Researcher: The target is Carrier domain-containing protein, with this sequence: MSIAPDTRGARRAGPVDRPSPRGTAPDLELWLTGRVAFHLRRTADEIDPDTPLADYGIDSVAAISICGEIEETYRMAVSPTIAYDFPTVHAIASHVAERLADRAAGREDPS

The starting nanobody, numbered sequentially along its chain, is: DVQLVESGGGLVQPGGSLRLSCAASGFLSSFRKAGWFRQAPGKEREFIGAINNRIDRTFYAVSVKGRFTISRDNSKNTLYLQMNSLRPEDTAVYYCAASDGSGITVEDYDYWGQGTLVTVSS

The two are predicted to dock like this:
Amino acid sequence: MSIAPDTRGARRAGPVDRPSPRGTAPDLELWLTGRVAFHLRRTADEIDPDTPLADYGIDSVAAISICGEIEETYRMAVSPTIAYDFPTVHAIASHVAERLADRAAGREDPS
Amino acid sequence: DVQLVESGGGLVQPGGSLRLSCAASGFLSSFRKAGWFRQAPGKEREFIGAINNRIDRTFYAVSVKGRFTISRDNSKNTLYLQMNSLRPEDTAVYYCAASDGSGITVEDYDYWGQGTLVTVSS
């Protein structure tokens, strides 16, 4: 279980409706897989988190949308080039998880 | 030093089924991915599907989803491709491949078998 503080955000609508975007890389990977699948008009079981997003034909509109979803969900500034800098769901999830861990340790301000 | 050897190719009628085998000299589960590609005459090698060993899940190209199934038997160190509802356009040389890297392109796979021919007569 994440040691993050209790759900301080006003994001809880109900347990079953709320994504559980804990800051761990596996939870981020699952969540991002679903968002990538949505933007590609595919199902999550078609998206391998270790396959470069370019191999699925991701375009800049989808990449920018995913960037915005990460920013909104985790309250952090994210480069619009994140899907090119970290070209797989696994790489993006790992990067975001690392930043969240740094923030929890006091090494990075929430944005 | 890993060797991959495919078998089970042959002539099959449309609508038929065929199971391909890929015997490996090393543990297939130790690679990041193991899977199948195919190459029809005059065309580029095409990804079919693979097992992602990090998360123990299989992923398929849209063209074969629902018809083909990839499985692995660790006791025999063998990867399988079960092909159902075969069509003439499935005629190709089928390759087993394994990767310590990521991705689904030919460049992402380090180890390849010699291929086995599958012909689906029209």
């Amino acid at each position: 279980m994440s040691i993050a503080p209790d759900t301080r955000g006003a994001r809880r609508a109900g347990p079953v409706d709320r994504p559980s975007p804990r800051g761990t890389a596996p939870d981020l990977e699952l969540w991002l897989t679903g968002r990538v699948a949505f933007h590609l008009r595919r199902t999550a079981d078609e998206i391998d988190p270790d396959t470069p997003l370019a191999d699925y034909g991701i375009d800049s509109v989808a990449a920018i949308s995913i960037c915005g979803e990460i920013e909104e969900t985790y309250r952090m500034a994210v480069s619009p080039t994140i899907a090119y800098d970290f070209p797989t769901v696994h790489a993006i999830a790992s990067h975001v998880a690392e930043r969240l861990a740094d923030r929890a340790a006091g090494r990075e301000d929430p944005s | 030093d890993v060797q991959l050897v495919e078998s089970g190719g042959g002539l099959v009628q449309p609508g038929g089924s065929l199971r391909l085998s890929c015997a490996a000299s090393g543990f297939l589960s130790s690679f990041r991915k193991a899977g199948w590609f195919r190459q029809a005459p005059g065309k580029e090698r095409e990804f079919i599907g693979a097992i992602n060993n990090r998360i123990d899940r299989t992923f398929y190209a849209v063209s074969v989803k629902g018809r083909f199934t990839i499985s692995r038997d660790n006791s025999k160190n063998t990867l399988y491709l079960q092909m159902n509802s075969l069509r003439p356009e499935d005629t190709a040389v089928y390759y087993c491949a394994a990767s310590d890297g990521s991705g689904i392109t030919v460049e992402d796979y380090d180890y390849w078998g010699q291929g086995t021919l599958v012909t689906v007569s029209s």

Modeller: All structures and binding effects discussed here are computed predictions rather than measurements.

Researcher: What does G103Y in the binder's CDR3 do?

Modeller: Predicted affinity falls relative to the starting design, our baseline. G103 only grazes target P52 and D55, and with tyrosine the binder has no reliable placement. There may be too little room for a ring, or the loop may need glycine's flexibility.

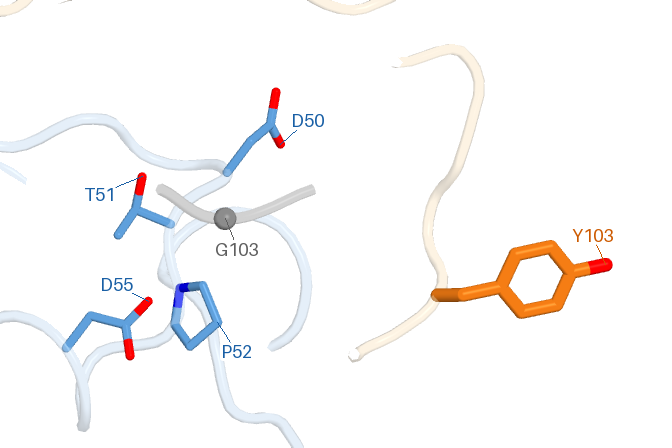
G103Y overlaid on the baseline pose near target P52 and D55, with the old residue gray, the new one orange and target residues blue. Throughout, dashed lines are the polar contacts of just the one model drawn; only those that persist from model to model count as bonds in the text.

Researcher: How about N52D in CDR2?

Modeller: The modelled interface deteriorates sharply. Binder N52 hydrogen-bonds to target D48 and D50, while the variant yields no trustworthy complex. Aspartate has nearly the same shape, but it lacks the amide's donor group and brings a negative charge that those acids would probably repel.

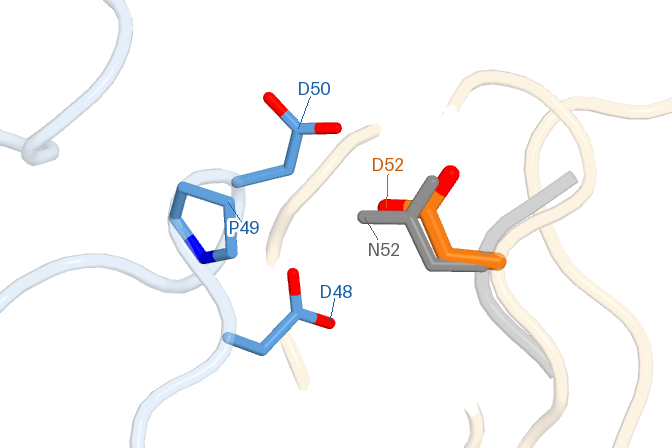
N52D overlaid on the baseline pose, beside target D48, P49 and D50.

Researcher: Suppose R54G and F59W go into CDR2 together.

Modeller: The modelled interaction gets much weaker. In the baseline, R54 forms salt bridges with target E29 and D50 and rests against H90, while F59 lies along target D45, I47 and D48. The candidate's pose is uncertain. Glycine removes a charged side chain and tryptophan adds bulk, so either could be responsible.

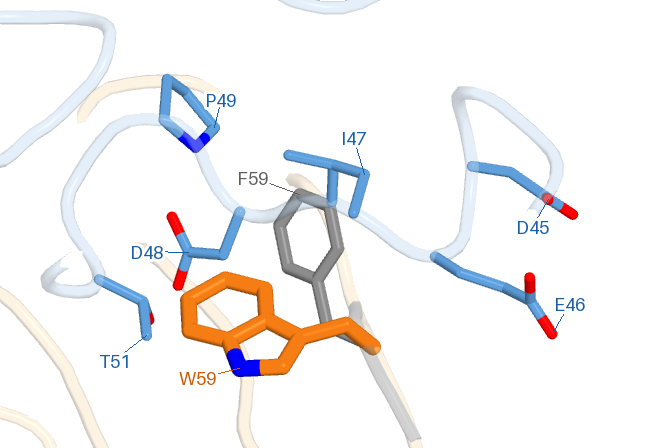
F59W on the baseline pose, along target D45 to P49.

Researcher: What happens with K33S in CDR1 plus R54E?

Modeller: Predicted affinity falls steeply. Binder K33 makes a salt bridge with target D48 and a hydrogen bond to T51. Serine removes its charge, and glutamate reverses the charge facing target E29 and D50. No dependable pose emerges, plausibly because the pair suits this acidic surface poorly, though their effects cannot be separated.

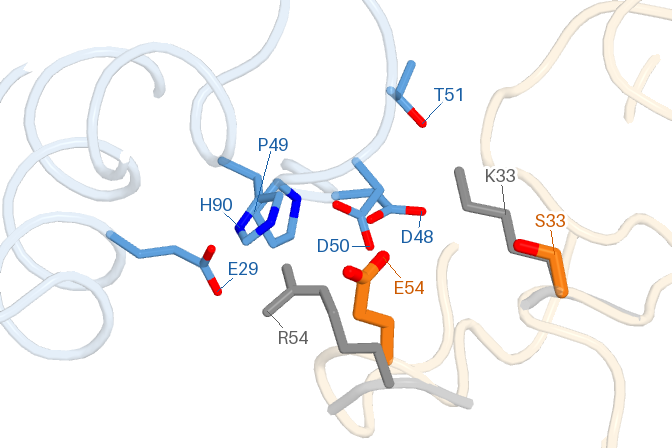
K33S and R54E on the baseline pose, with target E29, D48, D50, T51 and H90.

Researcher: And R57G, in CDR2?

Modeller: Predicted affinity is about the same, and the baseline stays. Neither arginine nor glycine keeps a steady contact with the target here, which suggests that this positive charge is dispensable.

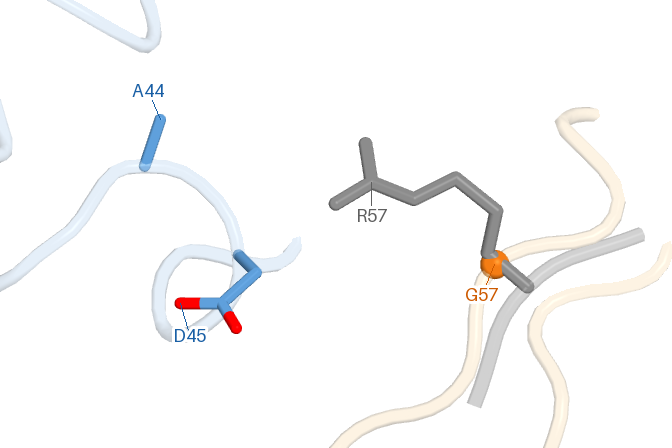
R57G near target A44 and D45.

Researcher: What about R57P at that same position?

Modeller: The modelled interface deteriorates badly, and the binder cannot be placed with confidence. Lost contacts don't explain it, since R57 has no lasting ones. Because glycine is tolerated, the likelier cause is proline's restricted backbone distorting CDR2.

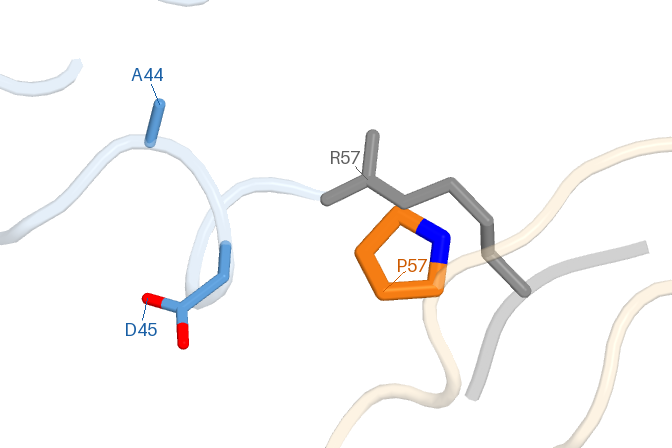
R57P overlaid on the baseline pose, near target A44 and D45.

Researcher: How does a candidate with D56N in CDR2 and I104N in CDR3 fare?

Modeller: The modelled interaction gets much stronger, and this becomes the baseline. I104 only brushes target T51 and D55, whereas N104 hydrogen-bonds to T51. Binder position 56 has no steady contact before or after, though removing a negative charge may help against an acidic target. Elsewhere, binder F59 gains packing against target E46, and binder K33 loses its salt bridge to target D48. Neither substitution can take the credit alone.

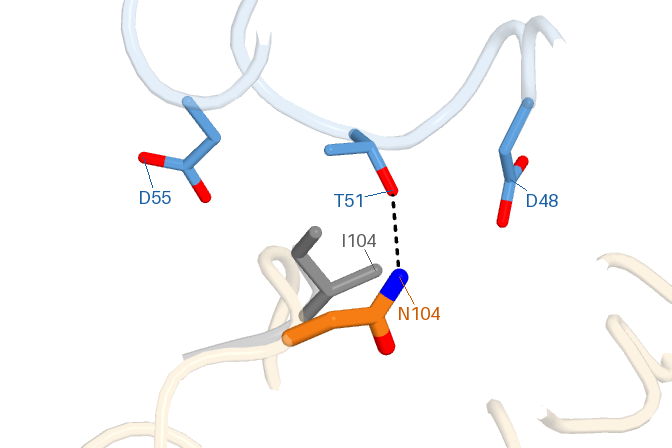
I104N with target D48, T51 and D55.

Researcher: With those carried forward, what does A34V in CDR1 do?

Modeller: The modelled interaction is essentially unchanged in strength, so alanine stays. Neither side chain engages the target consistently. Neighbouring K33 picks up a salt bridge to target D48 and a hydrogen bond to T51, while the binder's framework residue K65 loses its salt bridge to target D45. These changes may offset each other.

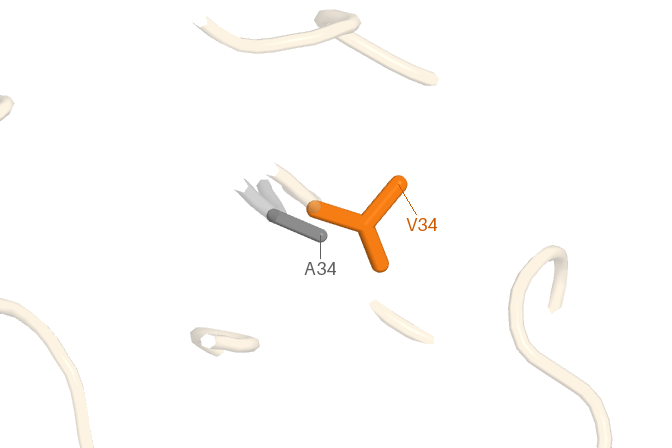
A34V in the binder, with no target residue close enough to draw.

Researcher: What is the effect of F59N?

Modeller: There is a large fall in predicted affinity. The baseline's F59 ring spreads over target D45, E46, I47 and D48, and the variant has no convincing pose. Even an acidic stretch offers backbone and side-chain carbons to pack against, and a small polar amide probably cannot cover them as phenylalanine does.

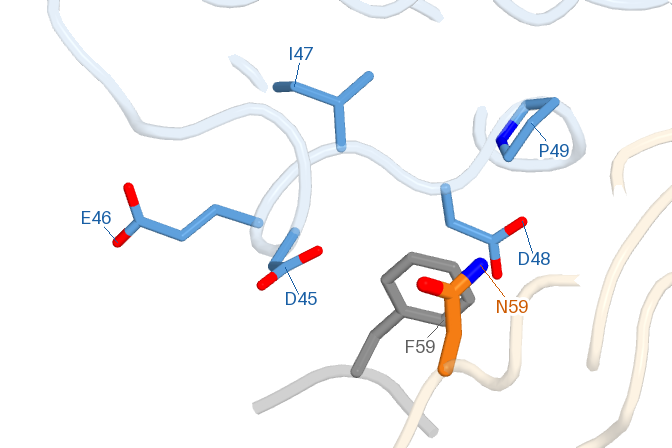
F59N beside target D45 to P49.

Researcher: And if the substitution is N52L?

Modeller: The modelled interaction becomes far weaker. N52 hydrogen-bonds to target D48 and D50 and also nestles against D48. Leucine is similar in size, but its side chain cannot hydrogen-bond and would presumably leave those carboxylates without a partner. The variant's placement is too uncertain to confirm that.

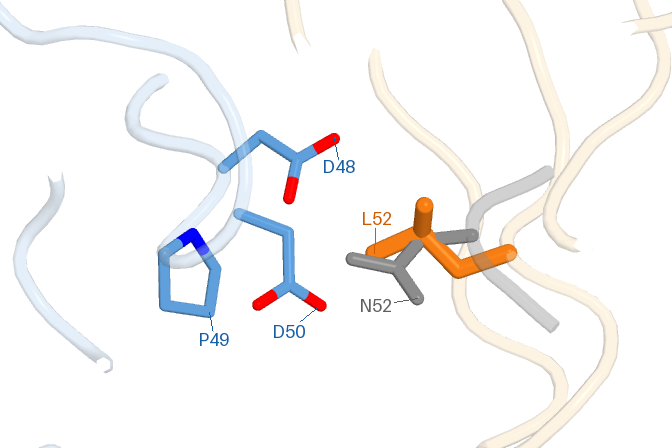
N52L on the baseline pose, next to target D48, P49 and D50.

Researcher: What comes of pairing N52S with N104Y?

Modeller: The modelled interface deteriorates severely, leaving no reliable pose. Serine may be too short to reach target D48 and D50 as asparagine does, and tyrosine puts a large ring where N104 bonds to target T51. Either change, or both, could account for the result.

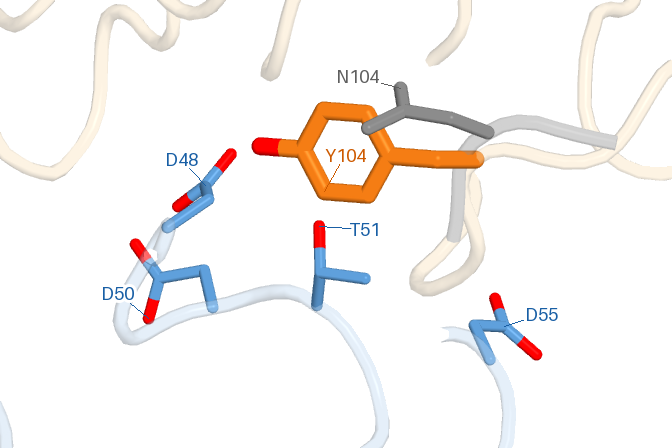
N104Y overlaid on the baseline pose, with target D48, D50, T51 and D55.

Researcher: How about R54T together with F59Y?

Modeller: Predicted affinity falls, and the binder shifts. T54 touches target P26 and E29 but lacks arginine's salt bridges. Y59 hydrogen-bonds to the backbone of target I47 and lies against I47, D48 and P49. Binder R32 takes over the contacts with target E29, D50 and H90, while binder N52 loses its hold on target D48 and D50. The new arrangement seems to compensate only partly, and neither substitution is isolated.

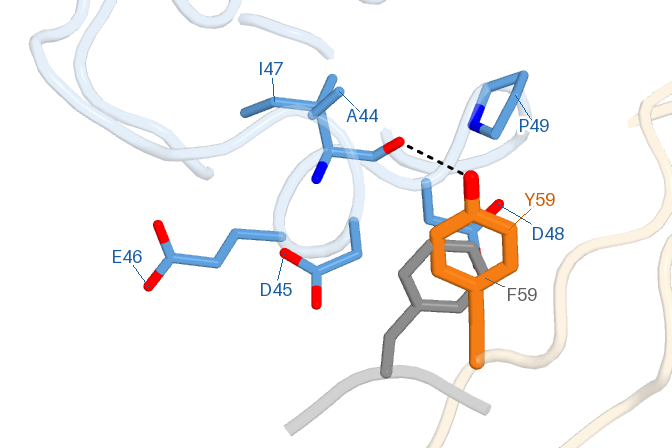
F59Y alongside target A44 to P49.

Researcher: What if F59N comes with D108Y in CDR3?

Modeller: The modelled interaction is much weaker, with no credible pose. D108Y removes a negative charge close to target D55, which could help in principle, but F59N removes the ring covering target D45 to D48. Since F59N is already very costly alone, this says little about D108Y.

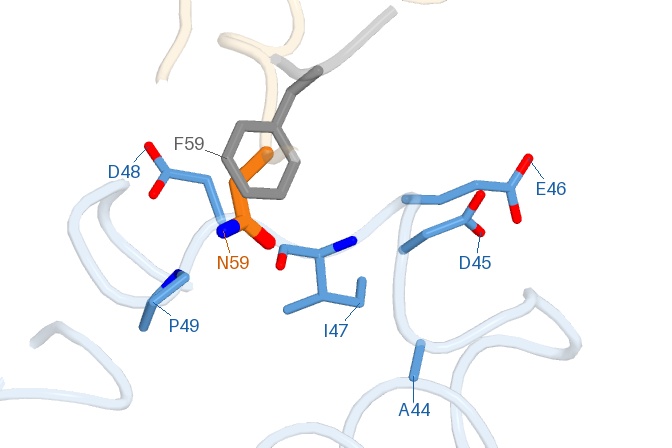
F59N with target A44 to P49.

Researcher: Does D100G in CDR3 change anything?

Modeller: The modelled interface deteriorates. Neither residue holds a contact with the target. Binder K33 gains a salt bridge to target D48, binder R57 leans on target D45, and binder D108 no longer sits close to target D55, while binder K65 loses its bridge to target D45. These contacts don't explain the decline; an effect on loop shape is possible.

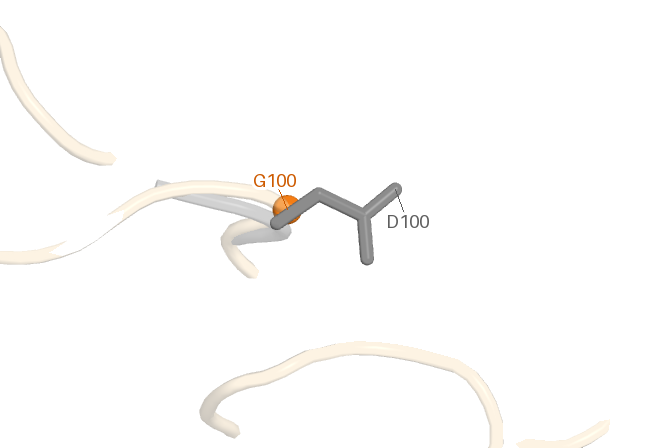
D100G with the old binder laid onto the new pose, and no target residue near enough to draw.

Researcher: How does N52K compare with the baseline?

Modeller: The modelled interaction gets weaker. Lysine replaces asparagine's hydrogen bonds with salt bridges to target D48 and D50, and touches P49. However, the pose moves: binder R54 loses its bridge to target D50 and its packing against H90, and binder K65 loses its bridge to target D45. Binder R32 now engages target E29, D50 and H90. The charge appears to suit the site, but the longer side chain seems to displace its neighbours.

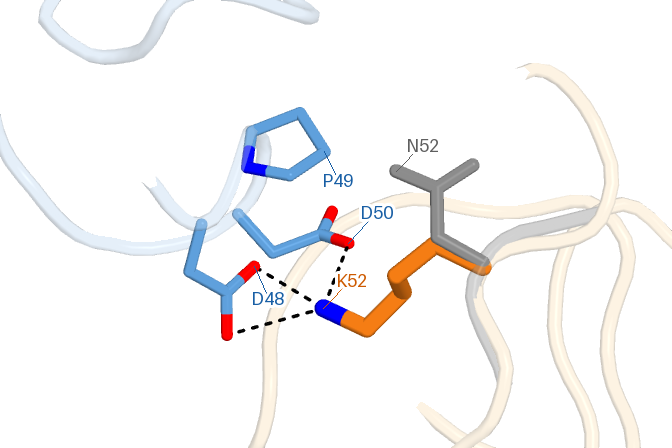
N52K near target D48, P49 and D50, with the old binder laid onto the new pose.

Researcher: And R54H on its own?

Modeller: Predicted affinity falls a long way, and the complex is no longer well defined. R54 bridges to target E29 and D50 while lying against D50 and H90. Histidine is shorter and mostly neutral, so it probably lacks the reach and charge to do likewise.

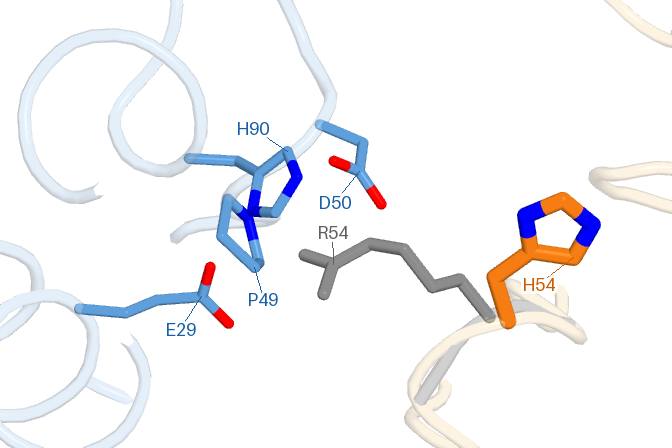
R54H on the baseline pose, among target E29, P49, D50 and H90.

Researcher: What does T105R in CDR3 do?

Modeller: Predicted affinity rises, and the substitution joins the baseline. Threonine scarcely reaches target D55, whereas arginine forms a salt bridge with it. Binder S102 also gains a hydrogen bond to the backbone of target D50. A long, positive side chain appears to make use of an acid that was largely unengaged.

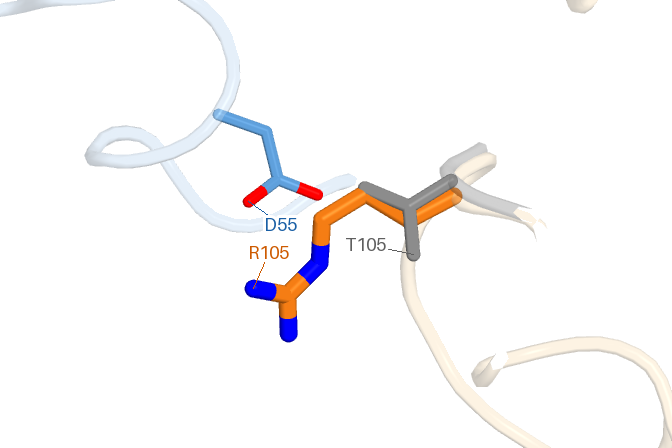
T105R beside target D55.

Researcher: From there, what about N52S with R54K?

Modeller: The modelled interface deteriorates greatly, and no pose is dependable. Baseline N52 bonds to target D48 and D50, and R54 now hydrogen-bonds to target H90 besides bridging to E29 and D50. Lysine keeps the charge but lacks arginine's flat, donor-rich guanidinium group, and serine is shorter than asparagine. Either loss could matter.

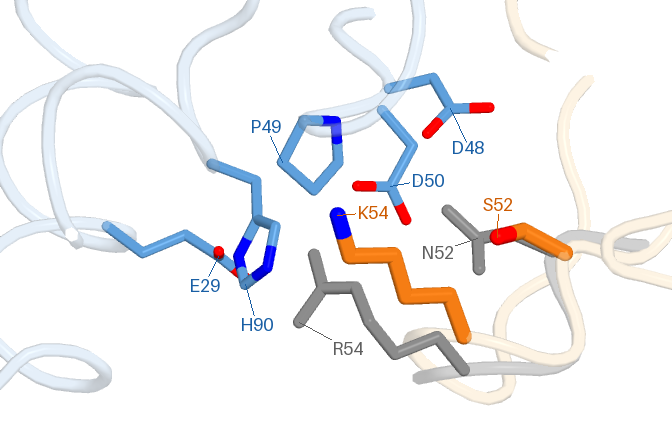
N52S and R54K on the baseline pose, with target E29, D48, D50 and H90.

Researcher: What happens with F59H plus S102D in CDR3?

Modeller: The modelled interaction gets far weaker, and the binder's placement is unresolved. Histidine offers a smaller, more polar ring to target D45 through D48. S102 bonds to the backbone of target D50 and rests on P52, so aspartate would bring negative charge near another acid. Both are plausible causes.

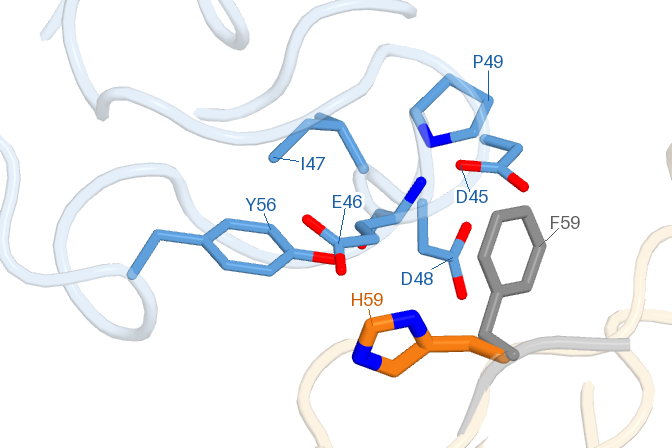
F59H overlaid on the baseline pose, with target D45 to P49 and Y56.

Researcher: Which candidate ranks highest overall?

Modeller: The one carrying D56N, I104N and T105R. Its predicted affinity is far above the start's, although confidence in its modelled interface is only moderate. Its sequence is: DVQLVESGGGLVQPGGSLRLSCAASGFLSSFRKAGWFRQAPGKEREFIGAINNRINRTFYAVSVKGRFTISRDNSKNTLYLQMNSLRPEDTAVYYCAASDGSGNRVEDYDYWGQGTLVTVSS

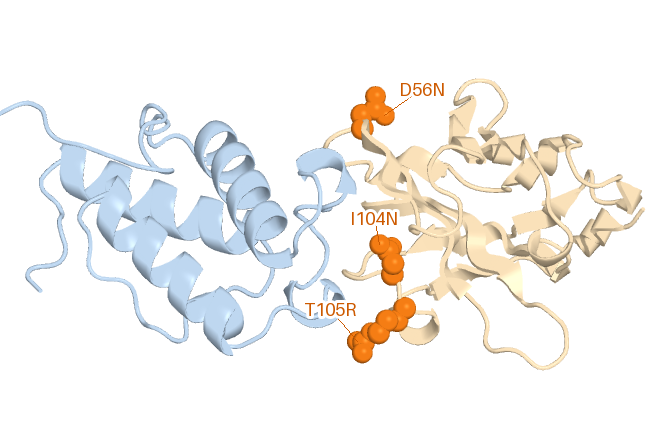
The whole complex, with the target pale blue, the binder pale orange and the side chains from D56N, I104N and T105R as orange spheres.

Researcher: So what does this target want from a binder?

Modeller: The predictions favor well-placed hydrogen-bond donors and positive charges against the target's acidic stretch from D45 to D55, along with E29. CDR2 carries the core. It calls for a compact amide at 52 for target D48 and D50, arginine at 54 for target E29, D50 and H90, and phenylalanine at 59 across target D45 to D48. Binder I55 against target P49 and framework K65 paired with target D45 and E46 add contacts, though no candidate varies them.

In CDR3, the predictions favor arginine at 105 to reach target D55, with G103 and D100 retained. Small polar residues at 102 and 104 and a neutral one at CDR2 position 56 also look suitable, but that evidence comes only from paired substitutions. Binder D108 remains near the like charge of target D55, and whether replacing it helps is unsettled.

The predictions argue against an acidic or hydrophobic residue at binder position 52, shorter side chains at 54, a small polar one at 59 and proline at 57. Positive charge also has to fit: lysine at 52 makes salt bridges, yet predicted affinity falls.